The surface that the binder covers on this target is strongly basic. Arginines from a helix and the neighbouring strands crowd together, with a lysine at one edge. Among them lie a few acidic groups, some polar side chains and a small nonpolar patch of leucine and phenylalanine.

The target is a RelE/ParE family toxin from Alphaproteobacteria, part of a type II toxin-antitoxin system; the sequence may be one domain of it. The binder is a nanobody, a single antibody domain that reaches its target mainly through three loops, CDR1 to CDR3. Residues are numbered sequentially along each chain, not by an antibody scheme.

Target sequence: MKVRFSRQARADLAEITAVISRDNPRRAETYTDELEAACTGLSDTPEAFQVFRRRNGQEIRRRPYGNYVILYRINGRHVDILRIIHGARNYQRLFPPPA

Starting binder sequence: QVQLVESGGGLVQAGGSLRLSCAASRSLSSDISIGWYRQAPGKQRELVADIDDDGFTEYADSVKGRFTIARDNAKNTAYLQMNSLKPEDTAVYYCNALDTLKRGPELWGQGTQVTVSS

Backbone model:
């Protein structure tokens, strides 16, 4: 099963790296690697984590990792990483229920 | 090497329509997402629409219901149909190609101007 990163997820990773790098550049690198590994590891256990939202016939799931939440979906034979967001943020607004 | 060329921009009256095209110079591999960004004077570039190789689409809230992104993989071309245009849609529109497996750099087109007069 392939793991694919959305445009927003790549931007999220870059922002996380930039924020951590301000104080600890080496930790920014290792933490980004850990986050990416948590994302790619979903190919082995894609259904292991709780459904967060159902939208347009698709289930959006969330995996906590440290202070962050990985939001993803299973799309046929792929795992699509949608967002990687600080867990204190109100990410529910990013995936509103259908009108 | 792959190049992206936008076309279809121009001047249009409010309420009108335009169709932008983004042609790739050679075949794009699977797992490539095509996106349209825009940048108005004095503003940051923003994502307008995105379509992955499976046809899944996402849109900026400001364009939902008015813009439609599509792709024709046989022609290596993506389209942005823009309906009900407003003066705030005035911007340079850029095509972008992204490898969803996080390989290689993003590819950018040179941009095409869209101007919507009131």
């Amino acid at each position: 099963m392939k793991v694919r990163f959305s445009r927003q997820a790549r931007a999220d990773l870059a922002e996380i790296t930039a924020v951590i790098s301000r104080d600890n550049p080496r930790r920014a690198e290792t933490y980004t690697d850990e986050l990416e590994a948590a994302c790619t590891g979903l190919s082995d256990t894609p259904e292991a984590f709780q459904v967060f939202r159902r939208r347009n016939g698709q289930e959006i799931r969330r995996r906590p990792y440290g202070n962050y939440v990985i939001l993803y979906r299973i799309n046929g034979r792929h795992v699509d990483i949608l967002r990687i967001i600080h867990g204190a943020r109100n990410y529910q607004r990013l995936f509103p229920p259908p009108a | 090497q792959v190049q992206l060329v936008e076309s279809g921009g121009g001047l249009v009256q409010a309420g009108g329509s335009l169709r932008l095209s983004c042609a790739a110079s050679r075949s794009l591999s699977s797992d490539i997402s095509i996106g349209w960004y825009r940048q108005a004077p004095g503003k940051q570039r923003e994502l307008v629409a995105d379509i992955d190789d499976d046809g899944f689409t996402e849109y900026a809230d400001s364009v939902k219901g008015r813009f439609t992104i599509a792709r024709d993989n046989a022609k290596n071309t993506a389209y942005l149909q823009m309906n009900s245009l407003k003066p705030e849609d005035t911007a340079v529109y850029y095509c972008n190609a992204l490898d969803t497996l996080k390989r290689g750099p993003e590819l950018w087109g040179q941009g095409t101007q869209v101007t919507v007069s009131s």

Structures and binding outcomes alike are computed here, not measured. The starting binder has no confidently predicted pose. Each mutant is built on the working design, the best one so far, and is compared with it.

## Mutant 1: CDR1 and CDR3

If Ser30Asn/Ile34Thr/Ala97Pro is made, the binder is predicted to bind the target worse. The working design stays as it is. Ser30 and Ile34 sit in CDR1, Ala97 in CDR3. Neither version has a pose firm enough to assign contacts, so the structure doesn't explain the drop.

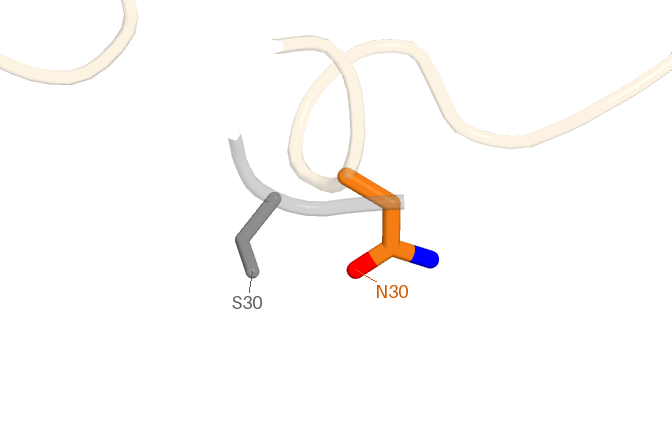
Ser30Asn in close-up, with the old side chain gray and the new one orange, the old binder laid onto the new pose; no target residue (these would be blue) is close enough to be drawn. These views use one predicted model apiece and draw its polar contacts as dashes; only those that persist from model to model count as bonds in the text.

## Mutant 2: CDR2 and CDR3

Carrying Phe56Leu/Asn96Phe, the binder is probably a weaker binder than the working design, which remains unchanged. The CDR2 mutation replaces an aromatic ring with a smaller aliphatic side chain; the CDR3 mutation replaces a polar amide with a ring. Again neither pose is reliable, and no contact accounts for the result.

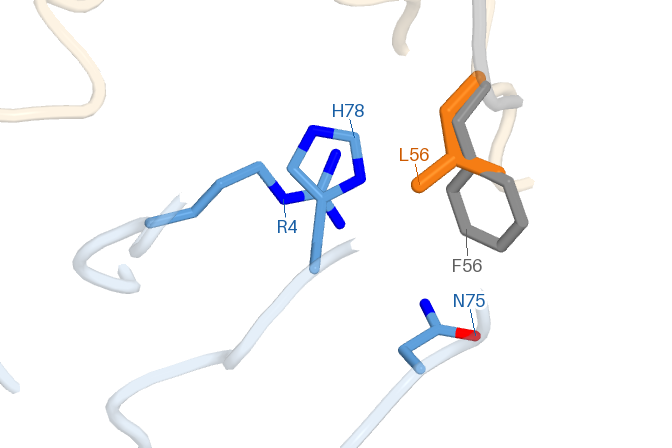
Phe56Leu, with the old binder laid onto the new pose, near target Arg4, Asn75 and His78.

## Mutant 3: CDR2 and CDR3

Introduced into this binder, Glu58Met/Thr100Val is predicted to be an improvement for binding, and both mutations enter the working design. A confident interface now appears. Met58 in CDR2 packs against target Gln8 and Phe95. Val100 in CDR3 packs against target Arg4, while its backbone bonds with the backbone of Phe5 and also with Arg10. The two nonpolar side chains probably help by packing where a charged and a polar one stood, though their shares can't be separated.

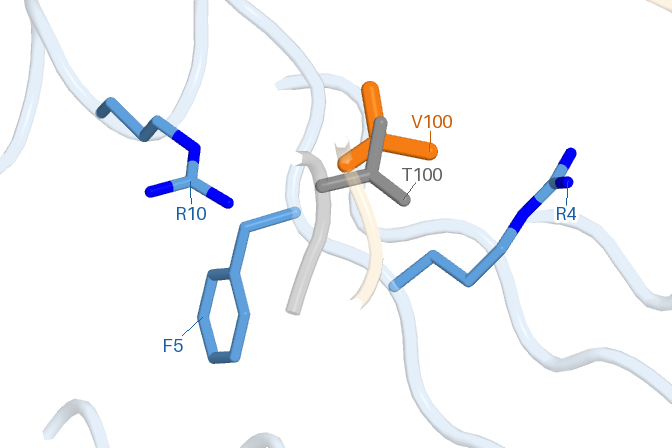
Thr100Val beside target Arg4, Phe5 and Arg10.

## Mutant 4: CDR2 and CDR3

Put simply, Asp52Leu/Gly55Asp/Leu101Ser is predicted to make this binder stick to the target far more tightly, and all three mutations are kept. Asp52 pairs with target Arg4 and Arg73 but lies near the like charge of Asp80; Leu52 packs on Arg4 instead. Asp55 forms a salt bridge with Arg4 and hydrogen bonds with Asn75, and its backbone bonds to Arg73 and Asn75. Residue 101 trades packing on Lys2 for a backbone bond to Arg10.

The pose shifts as well. Binder Phe56 now packs on Arg4, Phe5 and Ser6, while Asp31 and Asp50 lose their salt bridges with Arg4 and Arg7. One likely benefit is that acid moves away from Asp80 while staying among the arginines.

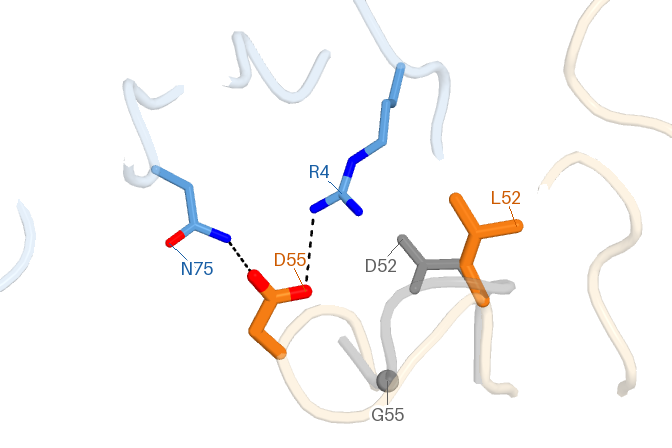
Asp52Leu and Gly55Asp, with the old binder laid onto the new pose, near target Arg4 and Asn75.

## Mutant 5: all three CDRs

As a result of Ile34Val/Asp55Ile/Asn96Asp, affinity is predicted to decrease sharply, so the working design stands. The confident pose disappears. Before the change, Ile34 only grazes target Arg7, but Asp55 bonds with Arg4, Arg73 and Asn75, and Asn96 hydrogen-bonds to Arg7 through its backbone and side chain. Isoleucine at 55 has neither charge nor polarity to offer Arg4 and Asn75, which may be part of the cost.

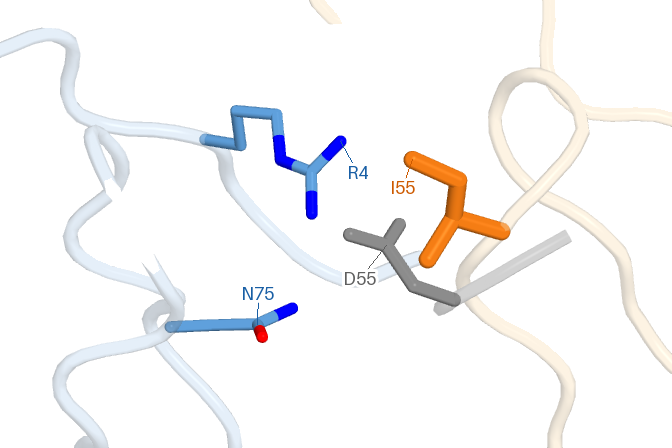
Asp55Ile, with the mutant laid onto the earlier design's pose, near target Arg4 and Asn75.

## Mutant 6: all three CDRs

The complex between the target and the Ile32Tyr/Thr57Ile/Glu106Gln variant is predicted to bind more tightly than the working design, which takes up all three mutations. Positions 32 and 57 make no steady contact with the target before or after. Glu106 gives up a salt bridge with target Arg7, and Gln106 only brushes it.

Elsewhere, Asp50 gains a salt bridge with Arg7, Asp31 gains one with Arg4, and the backbone of Ser30 bonds to Arg4. In exchange, Asp53 and Asp55 lose their salt bridges with Arg4, and Ser33 loses a hydrogen bond to Arg7. Perhaps Asp50 serves Arg7 better than Glu106 does, but which mutation matters most is unresolved.

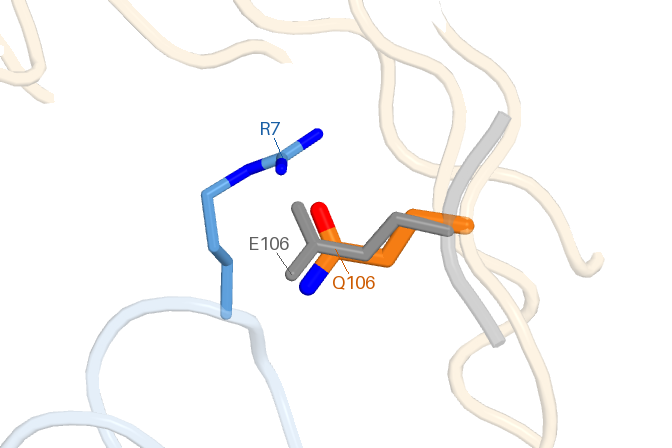
Glu106Gln, with the old binder laid onto the new pose, near target Arg7.

## Mutant 7: CDR2

If Asp50Glu/Leu52Phe/Phe56Glu is made, the binder is predicted to bind the target much worse. Nothing is carried forward. In the working design, Asp50 packs on target Arg7 and forms a salt bridge with it, Leu52 makes only marginal contact, and Phe56 packs on Ser6, Leu82 and Phe95. No confident pose survives. A plausible contributor is Glu56, which puts a charge where an aromatic ring meets nonpolar Leu82 and Phe95.

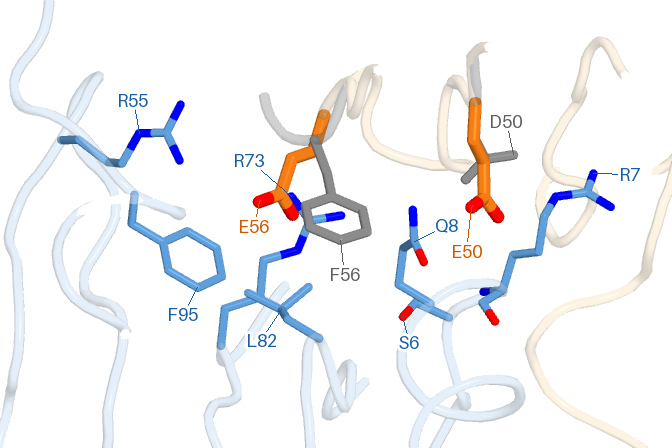
Asp50Glu and Phe56Glu, with the mutant laid onto the earlier design's pose, near target Ser6, Arg7, Gln8, Arg55, Arg73, Leu82 and Phe95.

## Mutant 8: CDR2

Carrying Asp50Trp/Asp55Asn/Phe56Gln, the binder is probably a much weaker binder than the working design, which is left alone. The mutations touch the salt bridge between Asp50 and target Arg7, the contact of Asp55 with Gln58, and the packing of Phe56 on Ser6, Leu82 and Phe95. The confident pose is lost. Tryptophan carries no negative charge for Arg7, a likely part of the loss.

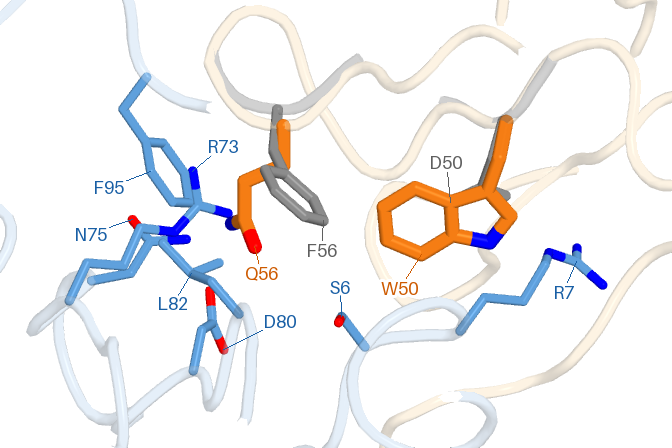
Asp50Trp and Phe56Gln, with the mutant laid onto the earlier design's pose, near target Ser6, Arg7, Arg73, Asn75, Asp80, Leu82 and Phe95.

## Mutant 9: all three CDRs

Introduced into this binder, Tyr32Thr/Leu52Tyr/Val100Asn is predicted to be a severe setback for binding. The working design doesn't change. Residue 32 still has no steady contact. Tyr52 actually gains some, packing on target Arg4 and Phe5 and bonding to the backbone of Phe5. Val100, however, packs on Arg4, Phe5 and Ser6 and pairs with the Phe5 backbone, whereas Asn100 keeps only a backbone bond to Arg10. Polar asparagine is probably a poor substitute for valine's nonpolar packing.

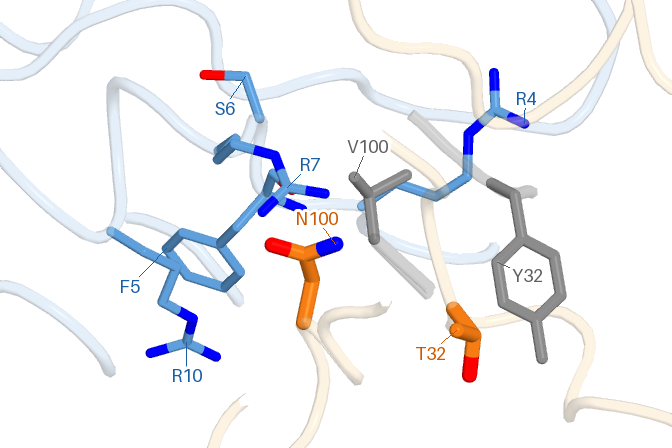
Tyr32Thr and Val100Asn, with target Arg4, Phe5, Ser6, Arg7 and Arg10.

## Mutant 10: all three CDRs

Put simply, Ile34Gln/Asp50Glu/Leu98Phe is predicted to make this binder stick to the target far less tightly, so these mutations are dropped. Ile34 barely reaches target Arg7, Asp50 packs on it and forms a salt bridge, and Leu98 packs on Arg7 and Arg10. No confident pose remains. Glu50 keeps the negative charge but is longer than aspartate, so size may matter here as well as charge.

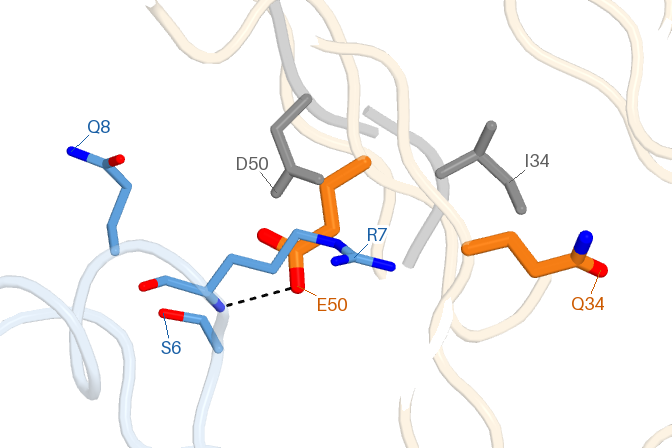
Ile34Gln and Asp50Glu, with target Ser6, Arg7 and Gln8.

## Mutant 11: CDR2 and CDR3

As a result of Leu52Ile/Ser101Val, affinity is predicted to decrease, and the working design holds its place. Ile52 packs on target Arg4, which Leu52 only grazes. Ser101 packs on Lys2 and Arg4, but Val101 keeps Lys2 alone. Asp31 loses its salt bridge with Arg4, and Asp53 exchanges a salt bridge with Arg73 for one with Arg4. With contacts both won and lost, the structure gives no clear reason.

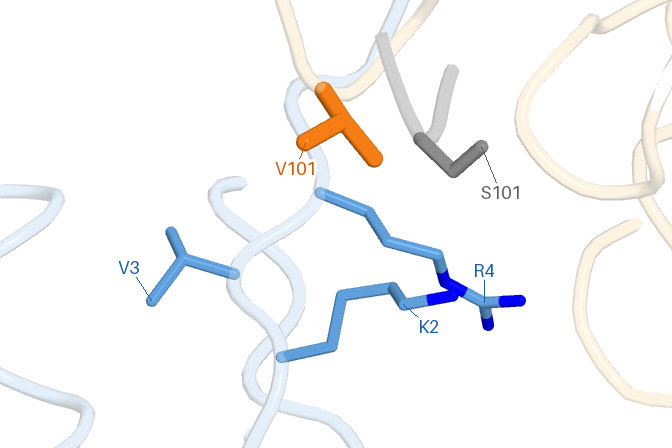
Ser101Val, with target Lys2, Val3 and Arg4.

## Mutant 12: CDR2 and CDR3

The complex between the target and the Asp50Lys/Asp55Glu/Arg103Trp variant is predicted to bind much less tightly than the working design, which goes on unaltered. Asp50 pairs with target Arg7, Asp55 contacts Gln58, and Arg103 in CDR3 forms a salt bridge with Glu36. The confident pose vanishes. Lysine at 50 would set positive charge against positive Arg7, a probable source of repulsion.

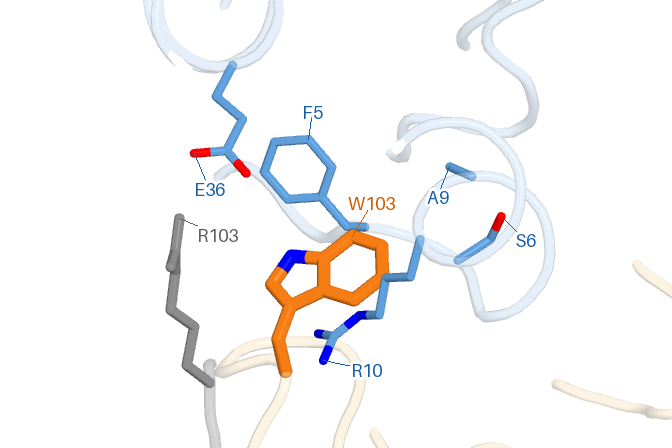
Arg103Trp, with the mutant laid onto the earlier design's pose, near target Phe5, Ser6, Ala9, Arg10 and Glu36.

## Mutant 13: CDR2 and CDR3

If Asp50Thr/Met58Thr/Ala97Gly is made, the binder is predicted to bind the target much worse, and the working design is retained. Asp50 holds target Arg7, Met58 packs on Gln8, and Ala97 just touches Arg7. The mutant has no confident pose. Threonine is uncharged, so it can't replace the salt bridge at position 50; that probably hurts, alongside whatever the other two mutations do.

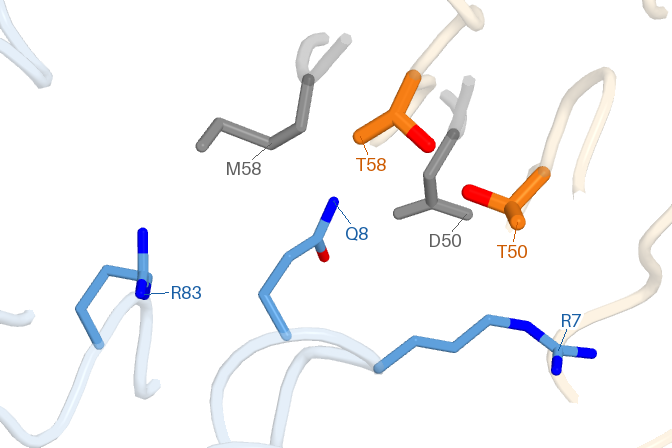
Asp50Thr and Met58Thr, with target Arg7, Gln8 and Arg83.

## Mutant 14: all three CDRs

Carrying Ser30Thr/Phe56Leu/Asn96Ile, the binder is probably a much weaker binder than the working design, which stays put. Thr30 loses the backbone bond to target Arg4. Leu56 packs on Arg73 and Leu82 but gives up Ser6 and Phe95. Ile96 packs on Arg7, where Asn96 makes two hydrogen bonds. New salt bridges from Asp53 to Arg4 and from Asp55 to Arg73 don't offset this. Isoleucine's side chain can't hydrogen-bond, a likely part of the cost.

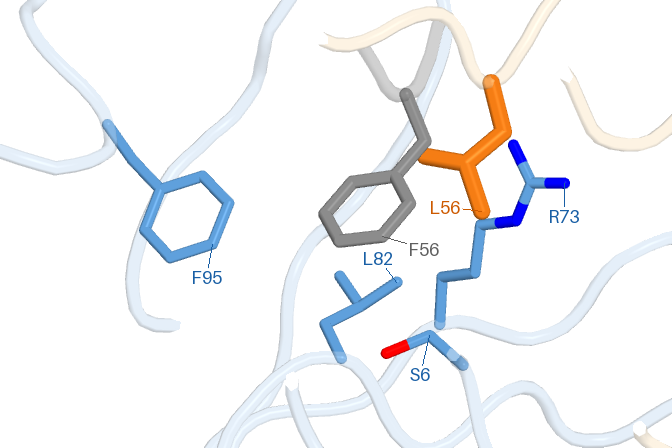
Phe56Leu, with target Ser6, Arg73, Leu82 and Phe95.

## Mutant 15: CDR1 and CDR2

Introduced into this binder, Ser30His/Leu52Phe/Asp53Pro is predicted to be a large setback for binding, and none of it is adopted. His30 loses the backbone bond to target Arg4. Phe52 gains packing on Ser6 and Leu82, while Phe56 gives up Ser6. Pro53 has no charge to replace Asp53's salt bridge with Arg73, which probably hurts, even though neighbouring Asp54 picks up Arg73 and Asn75.

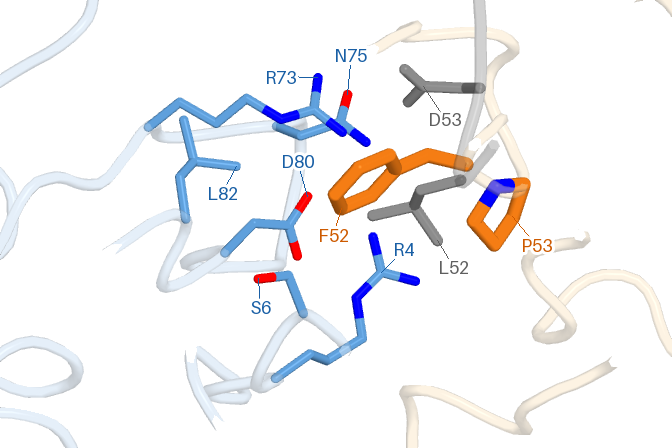
Leu52Phe and Asp53Pro, with target Arg4, Ser6, Arg73, Asn75, Asp80 and Leu82.

## Mutant 16: CDR2 and CDR3

Put simply, Met58Glu/Asp99Gln/Val100Asn is predicted to make this binder stick to the target less tightly. The working design continues unchanged. Glu58 is well occupied, packing on target Ser6 and Arg7 and bonding to the backbones of Arg7 and Gln8. Gln99 loses a backbone bond to Arg10, and Asn100 packs only on Arg4, though its side chain bonds to the Phe5 backbone. The pose shifts, and Asp31 loses salt bridges with both Lys2 and Arg4, a plausible reason for the drop.

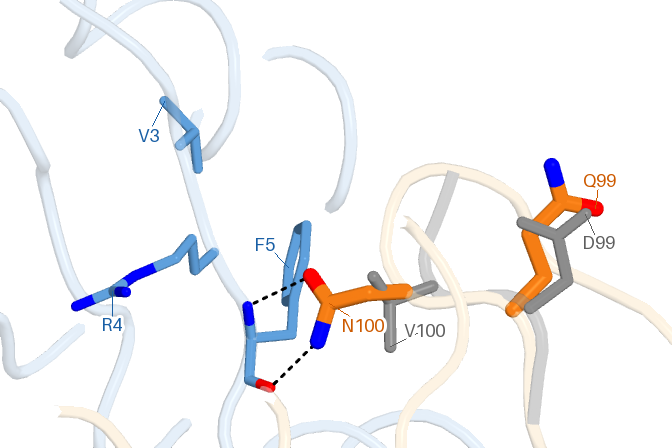
Asp99Gln and Val100Asn, with the old binder laid onto the new pose, near target Val3, Arg4 and Phe5.

## Mutant 17: CDR3

As a result of Val100Phe/Arg103Lys, affinity is predicted to decrease sharply, and neither mutation is kept. Lys103 preserves the salt bridge with target Glu36. Phe100 still packs on Arg4, Phe5 and Ser6, but the backbone bonds to Phe5 and Arg10 are gone, as is Asp31's salt bridge with Arg4. The larger ring may be hard to fit without giving up those backbone bonds.

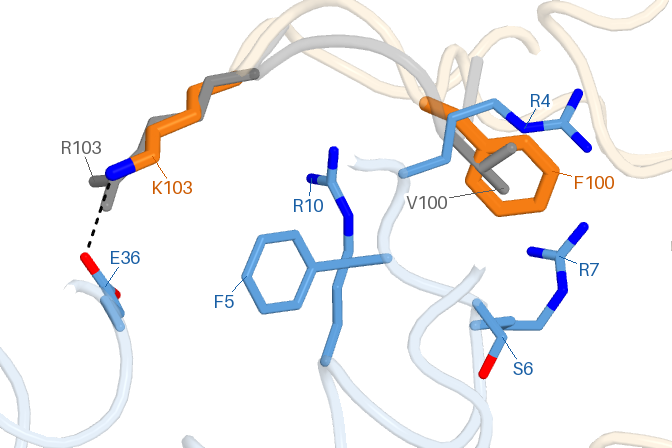
Val100Phe and Arg103Lys, with target Arg4, Phe5, Ser6, Arg7, Arg10 and Glu36.

## Mutant 18: CDR2 and CDR3

The complex between the target and the Leu52Ile/Ser101Ala variant is predicted to bind much less tightly than the working design, which is not replaced. Ile52 packs on target Arg4, as in mutant 11. Ala101 only skims Val3, Phe5 and Arg10, losing Ser101's packing on Lys2 and Arg4. Asp31 again loses its salt bridge with Arg4. Alanine is smaller than serine and lacks its hydroxyl, which may explain the thinner contact.

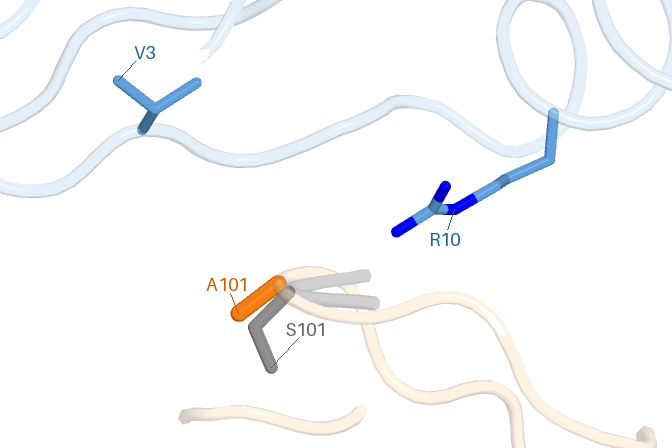
Ser101Ala, with the old binder laid onto the new pose, near target Val3 and Arg10.

## Mutant 19: CDR2 and CDR3

If Asp55Glu/Val100Asp/Arg103Gly is made, the binder is predicted to bind the target much worse, and the working design is kept. Asp55 contacts target Gln58, Val100 packs on Arg4, Phe5 and Ser6 and bonds through its backbone to Phe5 and Arg10, and Arg103 pairs with Glu36. No confident pose is left. Glycine has no side chain to answer Glu36, a likely part of the loss.

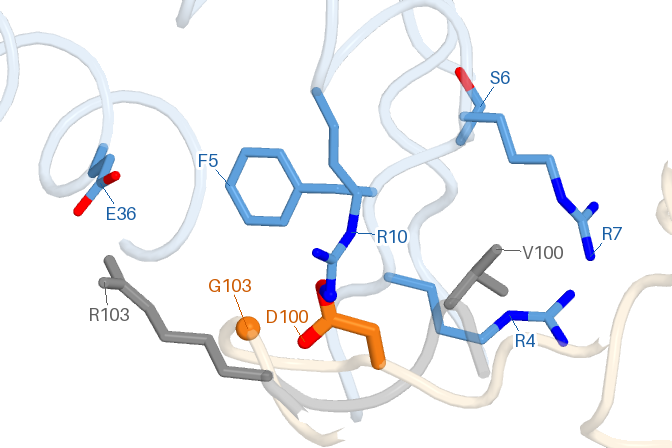
Val100Asp and Arg103Gly, with target Arg4, Phe5, Ser6, Arg7, Arg10 and Glu36.

## The final design

The overall best is the design set by mutant 6, which also carries the mutations of mutants 3 and 4. It is predicted to bind far better than the starting binder, through a confidently modelled interface.

Final binder sequence: QVQLVESGGGLVQAGGSLRLSCAASRSLSSDYSIGWYRQAPGKQRELVADILDDDFIMYADSVKGRFTIARDNAKNTAYLQMNSLKPEDTAVYYCNALDVSKRGPQLWGQGTQVTVSS

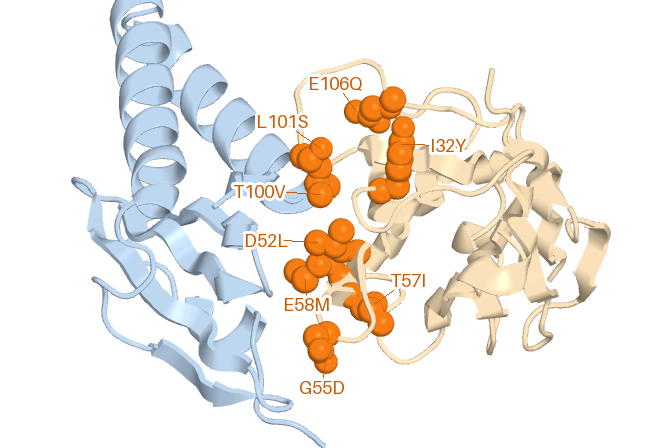
The whole final complex, with the target pale blue, the binder pale orange, and the side chains that differ from the start shown as orange spheres.

## What this target wants from a binder

The predictions favor negative charge placed precisely among the target's arginines. Asp50 answers Arg7, and glutamate, tryptophan, lysine and threonine there all appear in much weaker mutants. Asp31 reaches Lys2 and Arg4, and Asp53 reaches Arg73. At 55, aspartate is favored over isoleucine, asparagine and glutamate. Acid is less welcome at 52, near Asp80: leucine is favored there, and its larger or branched replacements do no better even when they gain contacts.

Nonpolar side chains suit the spaces between the charges. Phe56 covers Ser6, Leu82 and Phe95, and leucine, glutamate and glutamine all fare worse. Met58 is favored over glutamate and threonine. Val100 combines packing with backbone bonds to Phe5 and Arg10; threonine, asparagine, phenylalanine and aspartate all sit in weaker designs.

Small or polar groups serve elsewhere: Ser101 beside Lys2 and Arg4, and Asn96 bonding to Arg7. Arg103 offers positive charge to Glu36, though lysine keeps that salt bridge in a mutant that still falls.

What to avoid, then, is positive or neutral side chains facing Arg7, charge or polarity in the nonpolar patch, and bulk at 100. These lessons keep their doubt, because every mutant combines at least two mutations and none isolates a single position. The benefit of Tyr32 and Ile57, which make no steady contact, remains unexplained.